Designing a minibinder against a Roseobacteraceae globin

The starting design is a 91-residue minibinder that rests two helices and their connecting loop against a globin from Roseobacteraceae. All structures and binding outcomes here are computed predictions, not measurements.

Target: MHLSDEEIELVRKGFDMARSEDLFTESARFYENLFKRAPRLRHLFRDDLEGQGMRFMTTLRTVVVTMNDPDALHRELRPLGHLHSSIGIHPEDFEPMGEALMDTFRDTLGDDFTPEMEASWRKAYGMIAEKMMELGQIR

Starting binder: SPYEGETPEEIEERFILFQYRLQNLEDYLAVNIEDNFVLSEKTLEKSIKYLERVMEEVKESNLSKEQKEILEEKKEIIEGLLEEHEEMLNQ

Modelled complex:
Amino acid sequence: MHLSDEEIELVRKGFDMARSEDLFTESARFYENLFKRAPRLRHLFRDDLEGQGMRFMTTLRTVVVTMNDPDALHRELRPLGHLHSSIGIHPEDFEPMGEALMDTFRDTLGDDFTPEMEASWRKAYGMIAEKMMELGQIR
Amino acid sequence: SPYEGETPEEIEERFILFQYRLQNLEDYLAVNIEDNFVLSEKTLEKSIKYLERVMEEVKESNLSKEQKEILEEKKEIIEGLLEEHEEMLNQ
């Protein structure tokens, strides 16, 4: 599955807007939203809010870079998949992570987070999550 | 000490979590260099302090000498990336 040029442009626009926010404010929104949806994950990340923020922004950037480049996708996502597996992320955790990401875009971007941008990000996230689970052997 | 009484399995889990924390910092620094994105002074200072805090925790942990050496090698890589960011900020 690949994103159209329009979908790619919408994903990049969302990333550019998120990247321009203060890293710690944006990441705090994400993890607050995530822990509301998936309390199980709190024990994996709660000791390291600053590192969680770095992970948040790096993951967004990886989505932008790899979404329609299969060789880059494999290369960039393999270590991320292994890291997620190593800390105990389960396949069912990817759904609340994706929902928390959408919540966070809504919180940050307001009306600029259009239905079209949301649909594009959901598609990109789904592709990336599936590949991460495959490459990290998350089962 | 928060590490007192750890089992071998808990020590291994802690090692994996330290690796994850350092990898988060390394990845963040690397992608911003790759994108030629200049981190703010505040973000860079917090990144430096974050590395210092993680390595202090590593020093105080029950990790083996071999495990600590692996993390020290990662620290050196990250310090190189931090130097690159300092140069980018000061241009």

The binder's first helix lies along target residues including M54, R55, R61 and L83. Its loop touches target R19, and its second helix meets target F24, D48 and E50.

1. Does Y to P at position 28 compromise predicted recognition of the target? Result: Yes, severely. Binder Y28, in the first helix, packs against target L23, M54 and M57, whereas the variant has no reliable pose. Proline probably both disrupts the helix and leaves this hydrophobic patch uncovered.

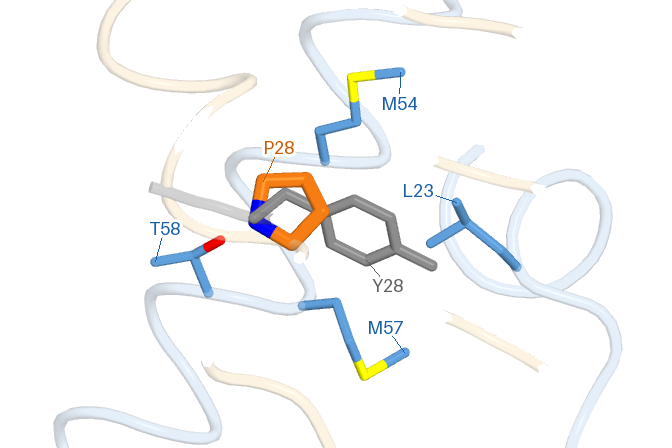
Y to P at position 28, laid onto the earlier pose near target L23, M54, M57 and T58, with the old side chain gray, the new one orange and target residues blue. Throughout, dashed lines are the polar contacts of just the one model drawn; the description keeps to bonds found in a majority of the models.

2. Is the variant with F to H at position 37 predicted to bind more tightly or more loosely than the running best? Result: More tightly, and it becomes the running best. Both rings pack against target R19 from the loop, so the contacts do not explain the gain. A more polar ring may suit this charged neighbor.

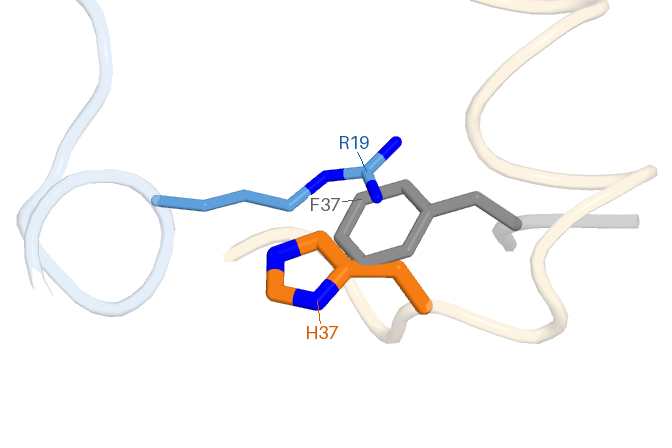
F to H at position 37, with target R19.

3. With K to Q at position 42, would the binder be expected to hold on more firmly? Result: No, about as firmly as before, so K42 stays. Either side chain rests against target D22 from the second helix, suggesting that the positive charge adds little here.

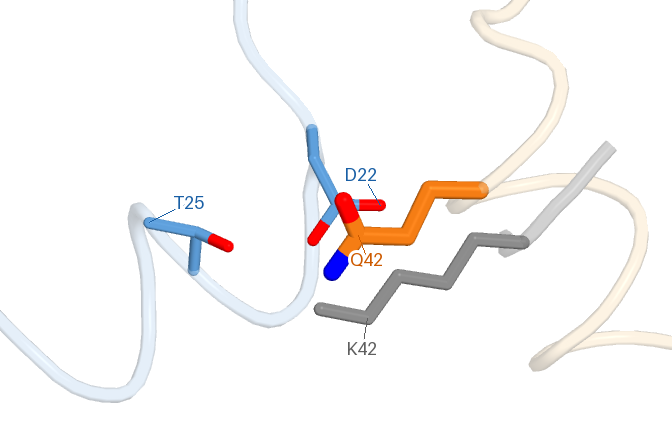
K to Q at position 42, with target D22 and T25.

4. Would Y to L at position 20, Y to W at position 28 and Y to F at position 50 make a stronger or weaker candidate? Result: Weaker, by prediction. In the first helix, L20 loses the tyrosine's hydrogen bond to target R55 and its packing on L83, while W28 trades target M54 for R19 and T58. In the second, F50 still packs but lacks the hydroxyl that bonds to target D48. Any of these could contribute.

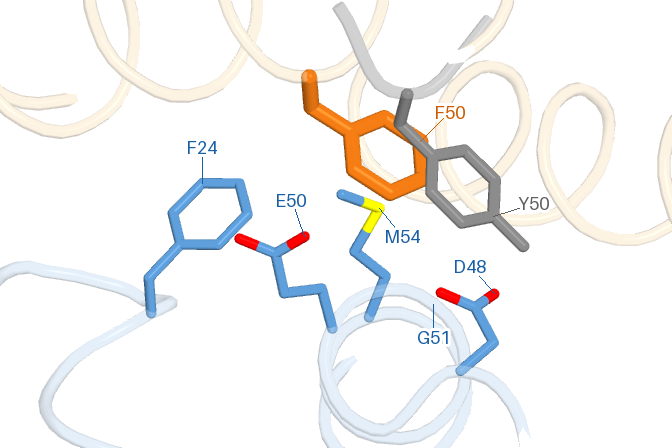
Y to F at position 50, with target F24, D48, E50, G51 and M54.

5. Are F to Y at position 15, L to F at position 17 and Y to E at position 20 likely to hurt the interaction? Result: No, they are predicted to help, and all three are carried forward. Along the first helix, position 15 stays out of steady contact, F17 gains packing on target D48, and E20 only grazes target R55. Binder H37 also gains a hydrogen bond to the backbone of target R19. No substitution can take sole credit, but the contacts of binder Y20 appear dispensable.

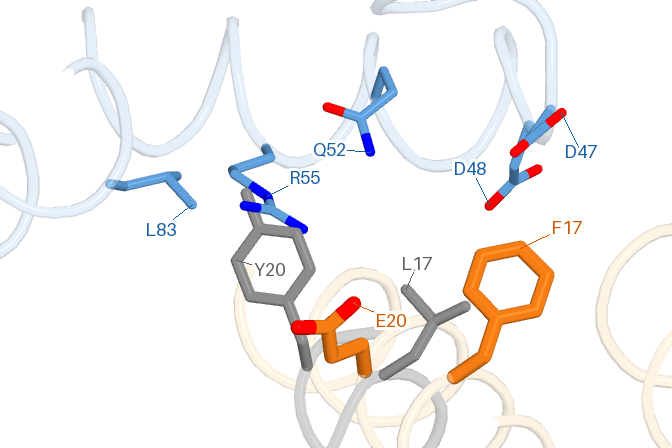
Y to E at position 20 and L to F at position 17, with target D47, D48, Q52, R55 and L83.

6. Up, down or flat: where does Y to E at position 50 send predicted binding? Result: Far down. Binder Y50 hydrogen-bonds to target D48 and packs along target D48, E50, G51 and M54. Glutamate loses the bond and most of the packing, and its charge probably repels the two target acids.

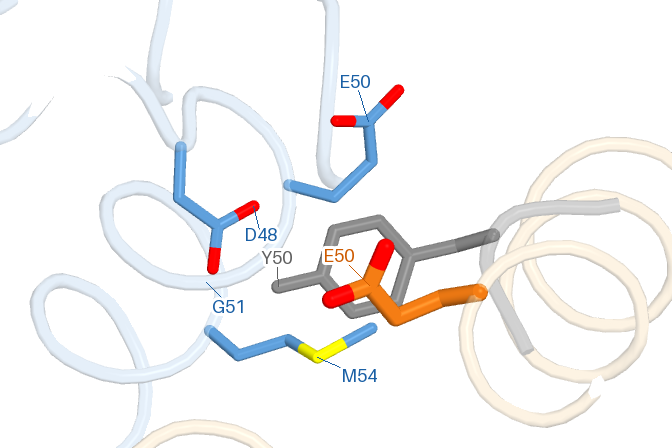
Y to E at position 50, with target D48, E50, G51 and M54.

7. Does D to E at position 35 compromise modelled recognition? Result: Yes, greatly. Both acids form salt bridges from the end of the first helix to target R19 and R61, but packing shifts from R19 to R61, and binder V31 loses target T58. These small changes hardly explain so large a drop; perhaps the longer side chain fits poorly between the arginines.

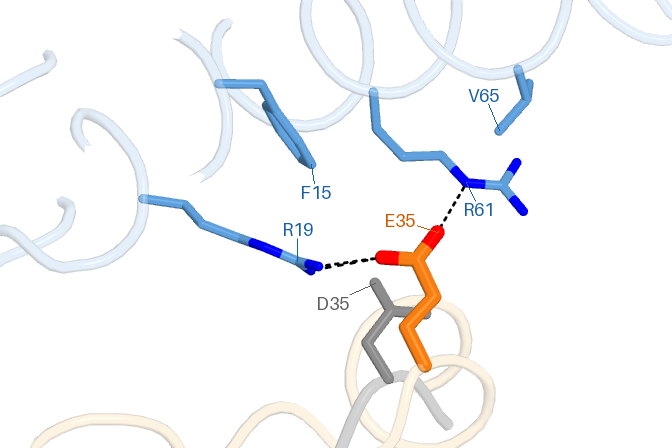
D to E at position 35, with target F15, R19, R61 and V65.

8. Should we expect tighter or looser binding from S to P at position 40? Result: Tighter, by prediction, giving a new running best. The loop serine only brushes target D22, while proline packs against target S20 and E21. Binder H37 gains contact with target S20, and binder K46 a salt bridge to target D22, although binder T43 loses a backbone hydrogen bond to that aspartate. Proline may stiffen the loop in a helpful shape.

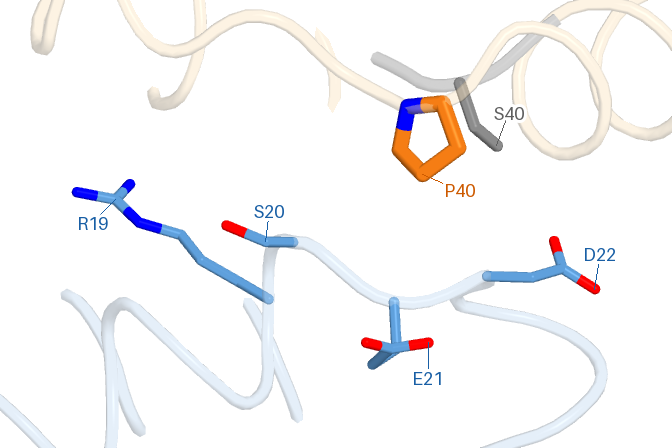
S to P at position 40, with target R19, S20, E21 and D22.

9. Would F to H at position 17, N to H at position 24 and V to F at position 31 give a firmer predicted hold? Result: No, a less firm one. In the first helix, H17 leaves target D48 to hydrogen-bond with target R46, and H24 packs on target G51 and R55, which asparagine scarcely reached. F31 adds target F15 and M57 to valine's T58 and R61. The added contacts leave the decline unexplained.

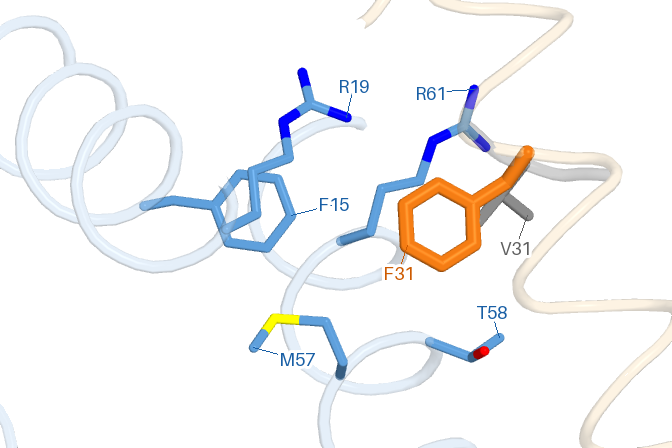
V to F at position 31, with target F15, R19, M57, T58 and R61.

10. Does S to T at position 47 make a stronger or weaker candidate? Result: Neither; it seems equivalent in the model, and S47 stays. Threonine packs from the second helix against target F24, which serine only skims, but the extra methyl group brings no clear benefit.

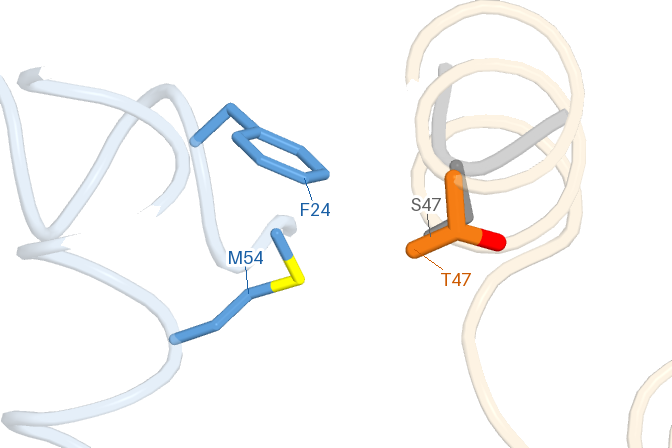
S to T at position 47, with target F24 and M54.

11. Might E to Q at position 20, Y to N at position 28 and E to L at position 34 hurt the interaction? Result: Yes, they are predicted to. In the first helix, position 20 has no lasting contact either way. N28 exchanges packing on target L23, M54 and M57 for a hydrogen bond to T58, and L34 loses the salt bridge to target R61. Either loss is a plausible cause.

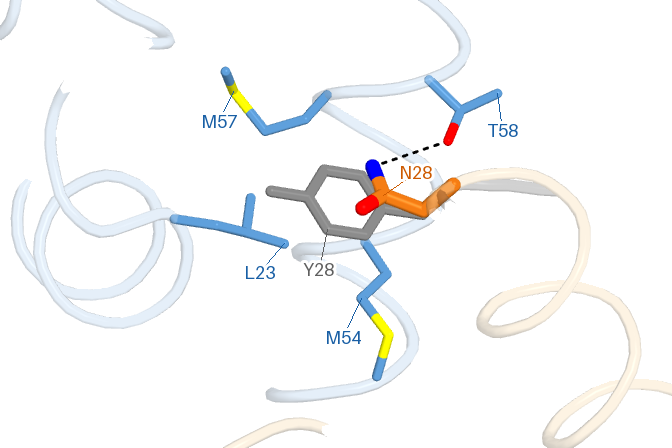
Y to N at position 28, with target L23, M54, M57 and T58.

12. Does predicted binding go up, down or stay flat with L to R at position 25, E to D at position 34 and D to E at position 35? Result: Sharply down, with no dependable pose. In the running best's first helix, L25 packs on target M54, E34 pairs with target R61, and D35 with both R19 and R61. Glutamate at 35 is already costly alone, so we cannot judge the other two.

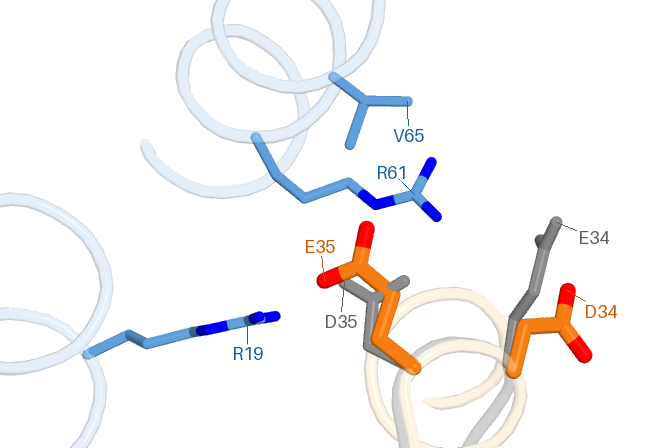
D to E at position 35 and E to D at position 34, laid onto the earlier pose near target R19, R61 and V65.

13. Is predicted recognition compromised by D to S at position 35? Result: Yes, badly. Serine hardly reaches target R19 and R61 and forms neither of aspartate's salt bridges, and binder E34 loses its bridge to R61 too. Alongside the glutamate result, this suggests that both charge and length matter.

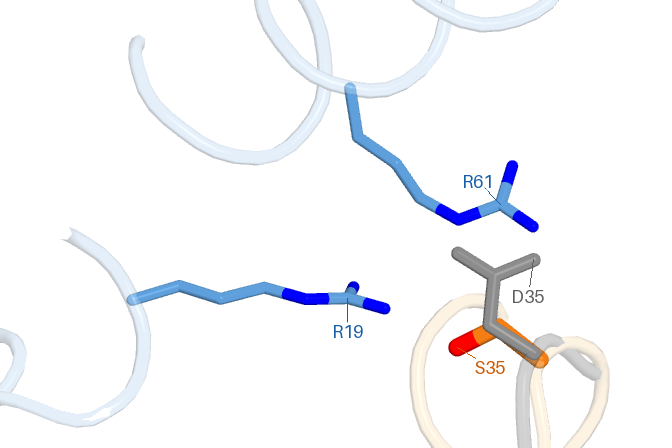
D to S at position 35, with target R19 and R61.

14. Do Y to K at position 28, P to R at position 40 and T to V at position 43 tighten or loosen predicted binding? Result: They loosen it greatly, and no credible pose emerges. The variant gives up binder Y28's hydrophobic packing and the loop proline that meets target S20 and E21. In the second helix, valine also lacks the hydroxyl of T43, a residue that hydrogen-bonds to target D22 and the L23 backbone. We cannot apportion the blame.

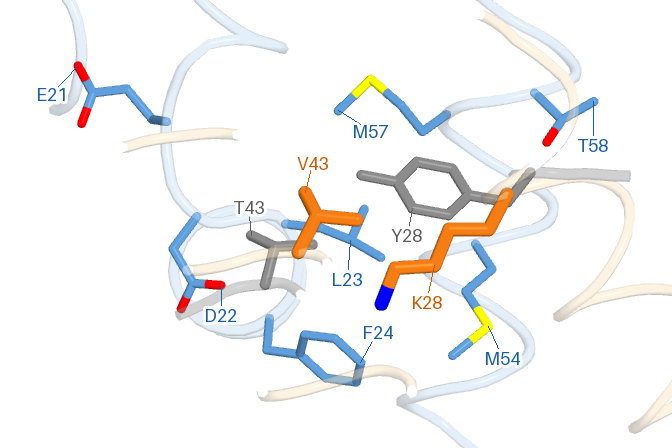
Y to K at position 28 and T to V at position 43, laid onto the earlier pose near target E21, D22, L23, F24, M54, M57 and T58.

15. With D to H at position 35, K to T at position 46 and Y to R at position 50, would the modelled hold be firmer? Result: No, far less firm, and the pose is uncertain. The variant removes the acid between target R19 and R61, the second-helix lysine that pairs with target D22, and the tyrosine bonded to target D48. Losing binder D35 might suffice, so arginine at 50 gets no fair test.

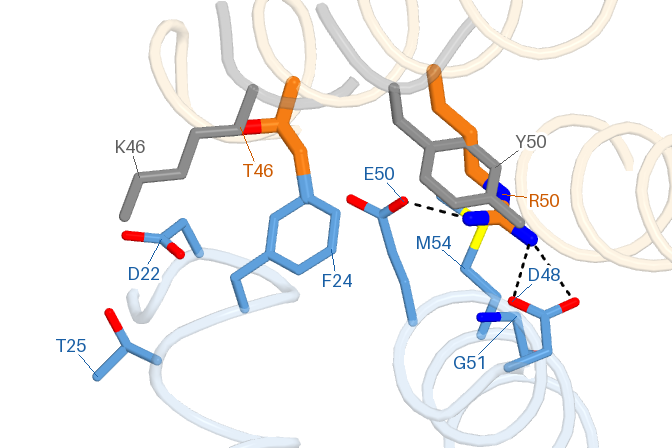
Y to R at position 50 and K to T at position 46, with target D22, F24, T25, D48, E50, G51 and M54.

16. Would L to D at position 39 be a stronger or weaker candidate? Result: Much weaker, the prediction suggests. The loop leucine just grazes target R19, and aspartate just grazes target E21. Yet binder H37 loses its backbone bond to target R19 and its packing on S20, and binder Y28 loses target M57. Leucine may support the loop's shape, or the new charge may be unwelcome near target E21 and D22.

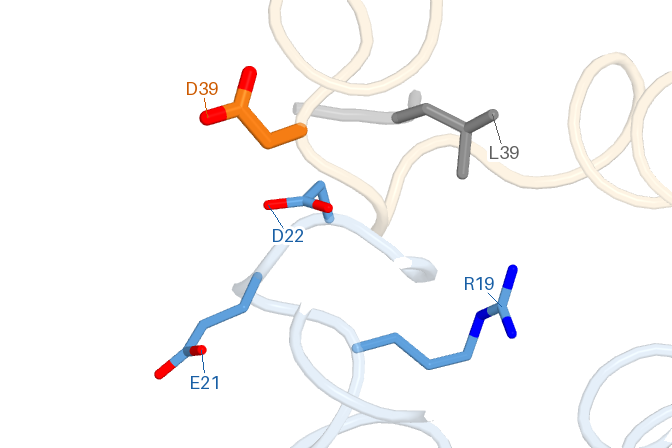
L to D at position 39, with target R19, E21 and D22.

The overall best is variant 8, which carries Y15, F17, E20, H37 and P40. It has a confidently modelled interface and is predicted to bind far better than the start.

Final binder: SPYEGETPEEIEERYIFFQERLQNLEDYLAVNIEDNHVLPEKTLEKSIKYLERVMEEVKESNLSKEQKEILEEKKEIIEGLLEEHEEMLNQ

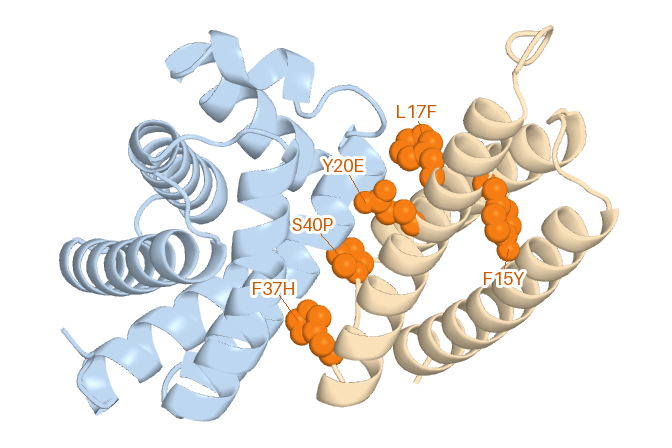
The final complex, with the target pale blue, the binder pale orange and side chains that differ from the start as orange spheres.

What does this target want? The predictions favor aspartate at binder position 35, between target R19 and R61, and tyrosines at 28, over target L23, M54 and M57, and at 50, beside target D48. In the loop they favor histidine at 37, leucine at 39 and proline at 40. Binder R21, E34, K46 and R53 supply further salt bridges, and T43 hydrogen bonds, though none is tested alone. Positions 42 and 47 tolerate the modest changes tried. The predictions argue against proline at 28, an acid at 39 or 50, and a longer or uncharged side chain at 35, and they do not reward extra contacts for their own sake.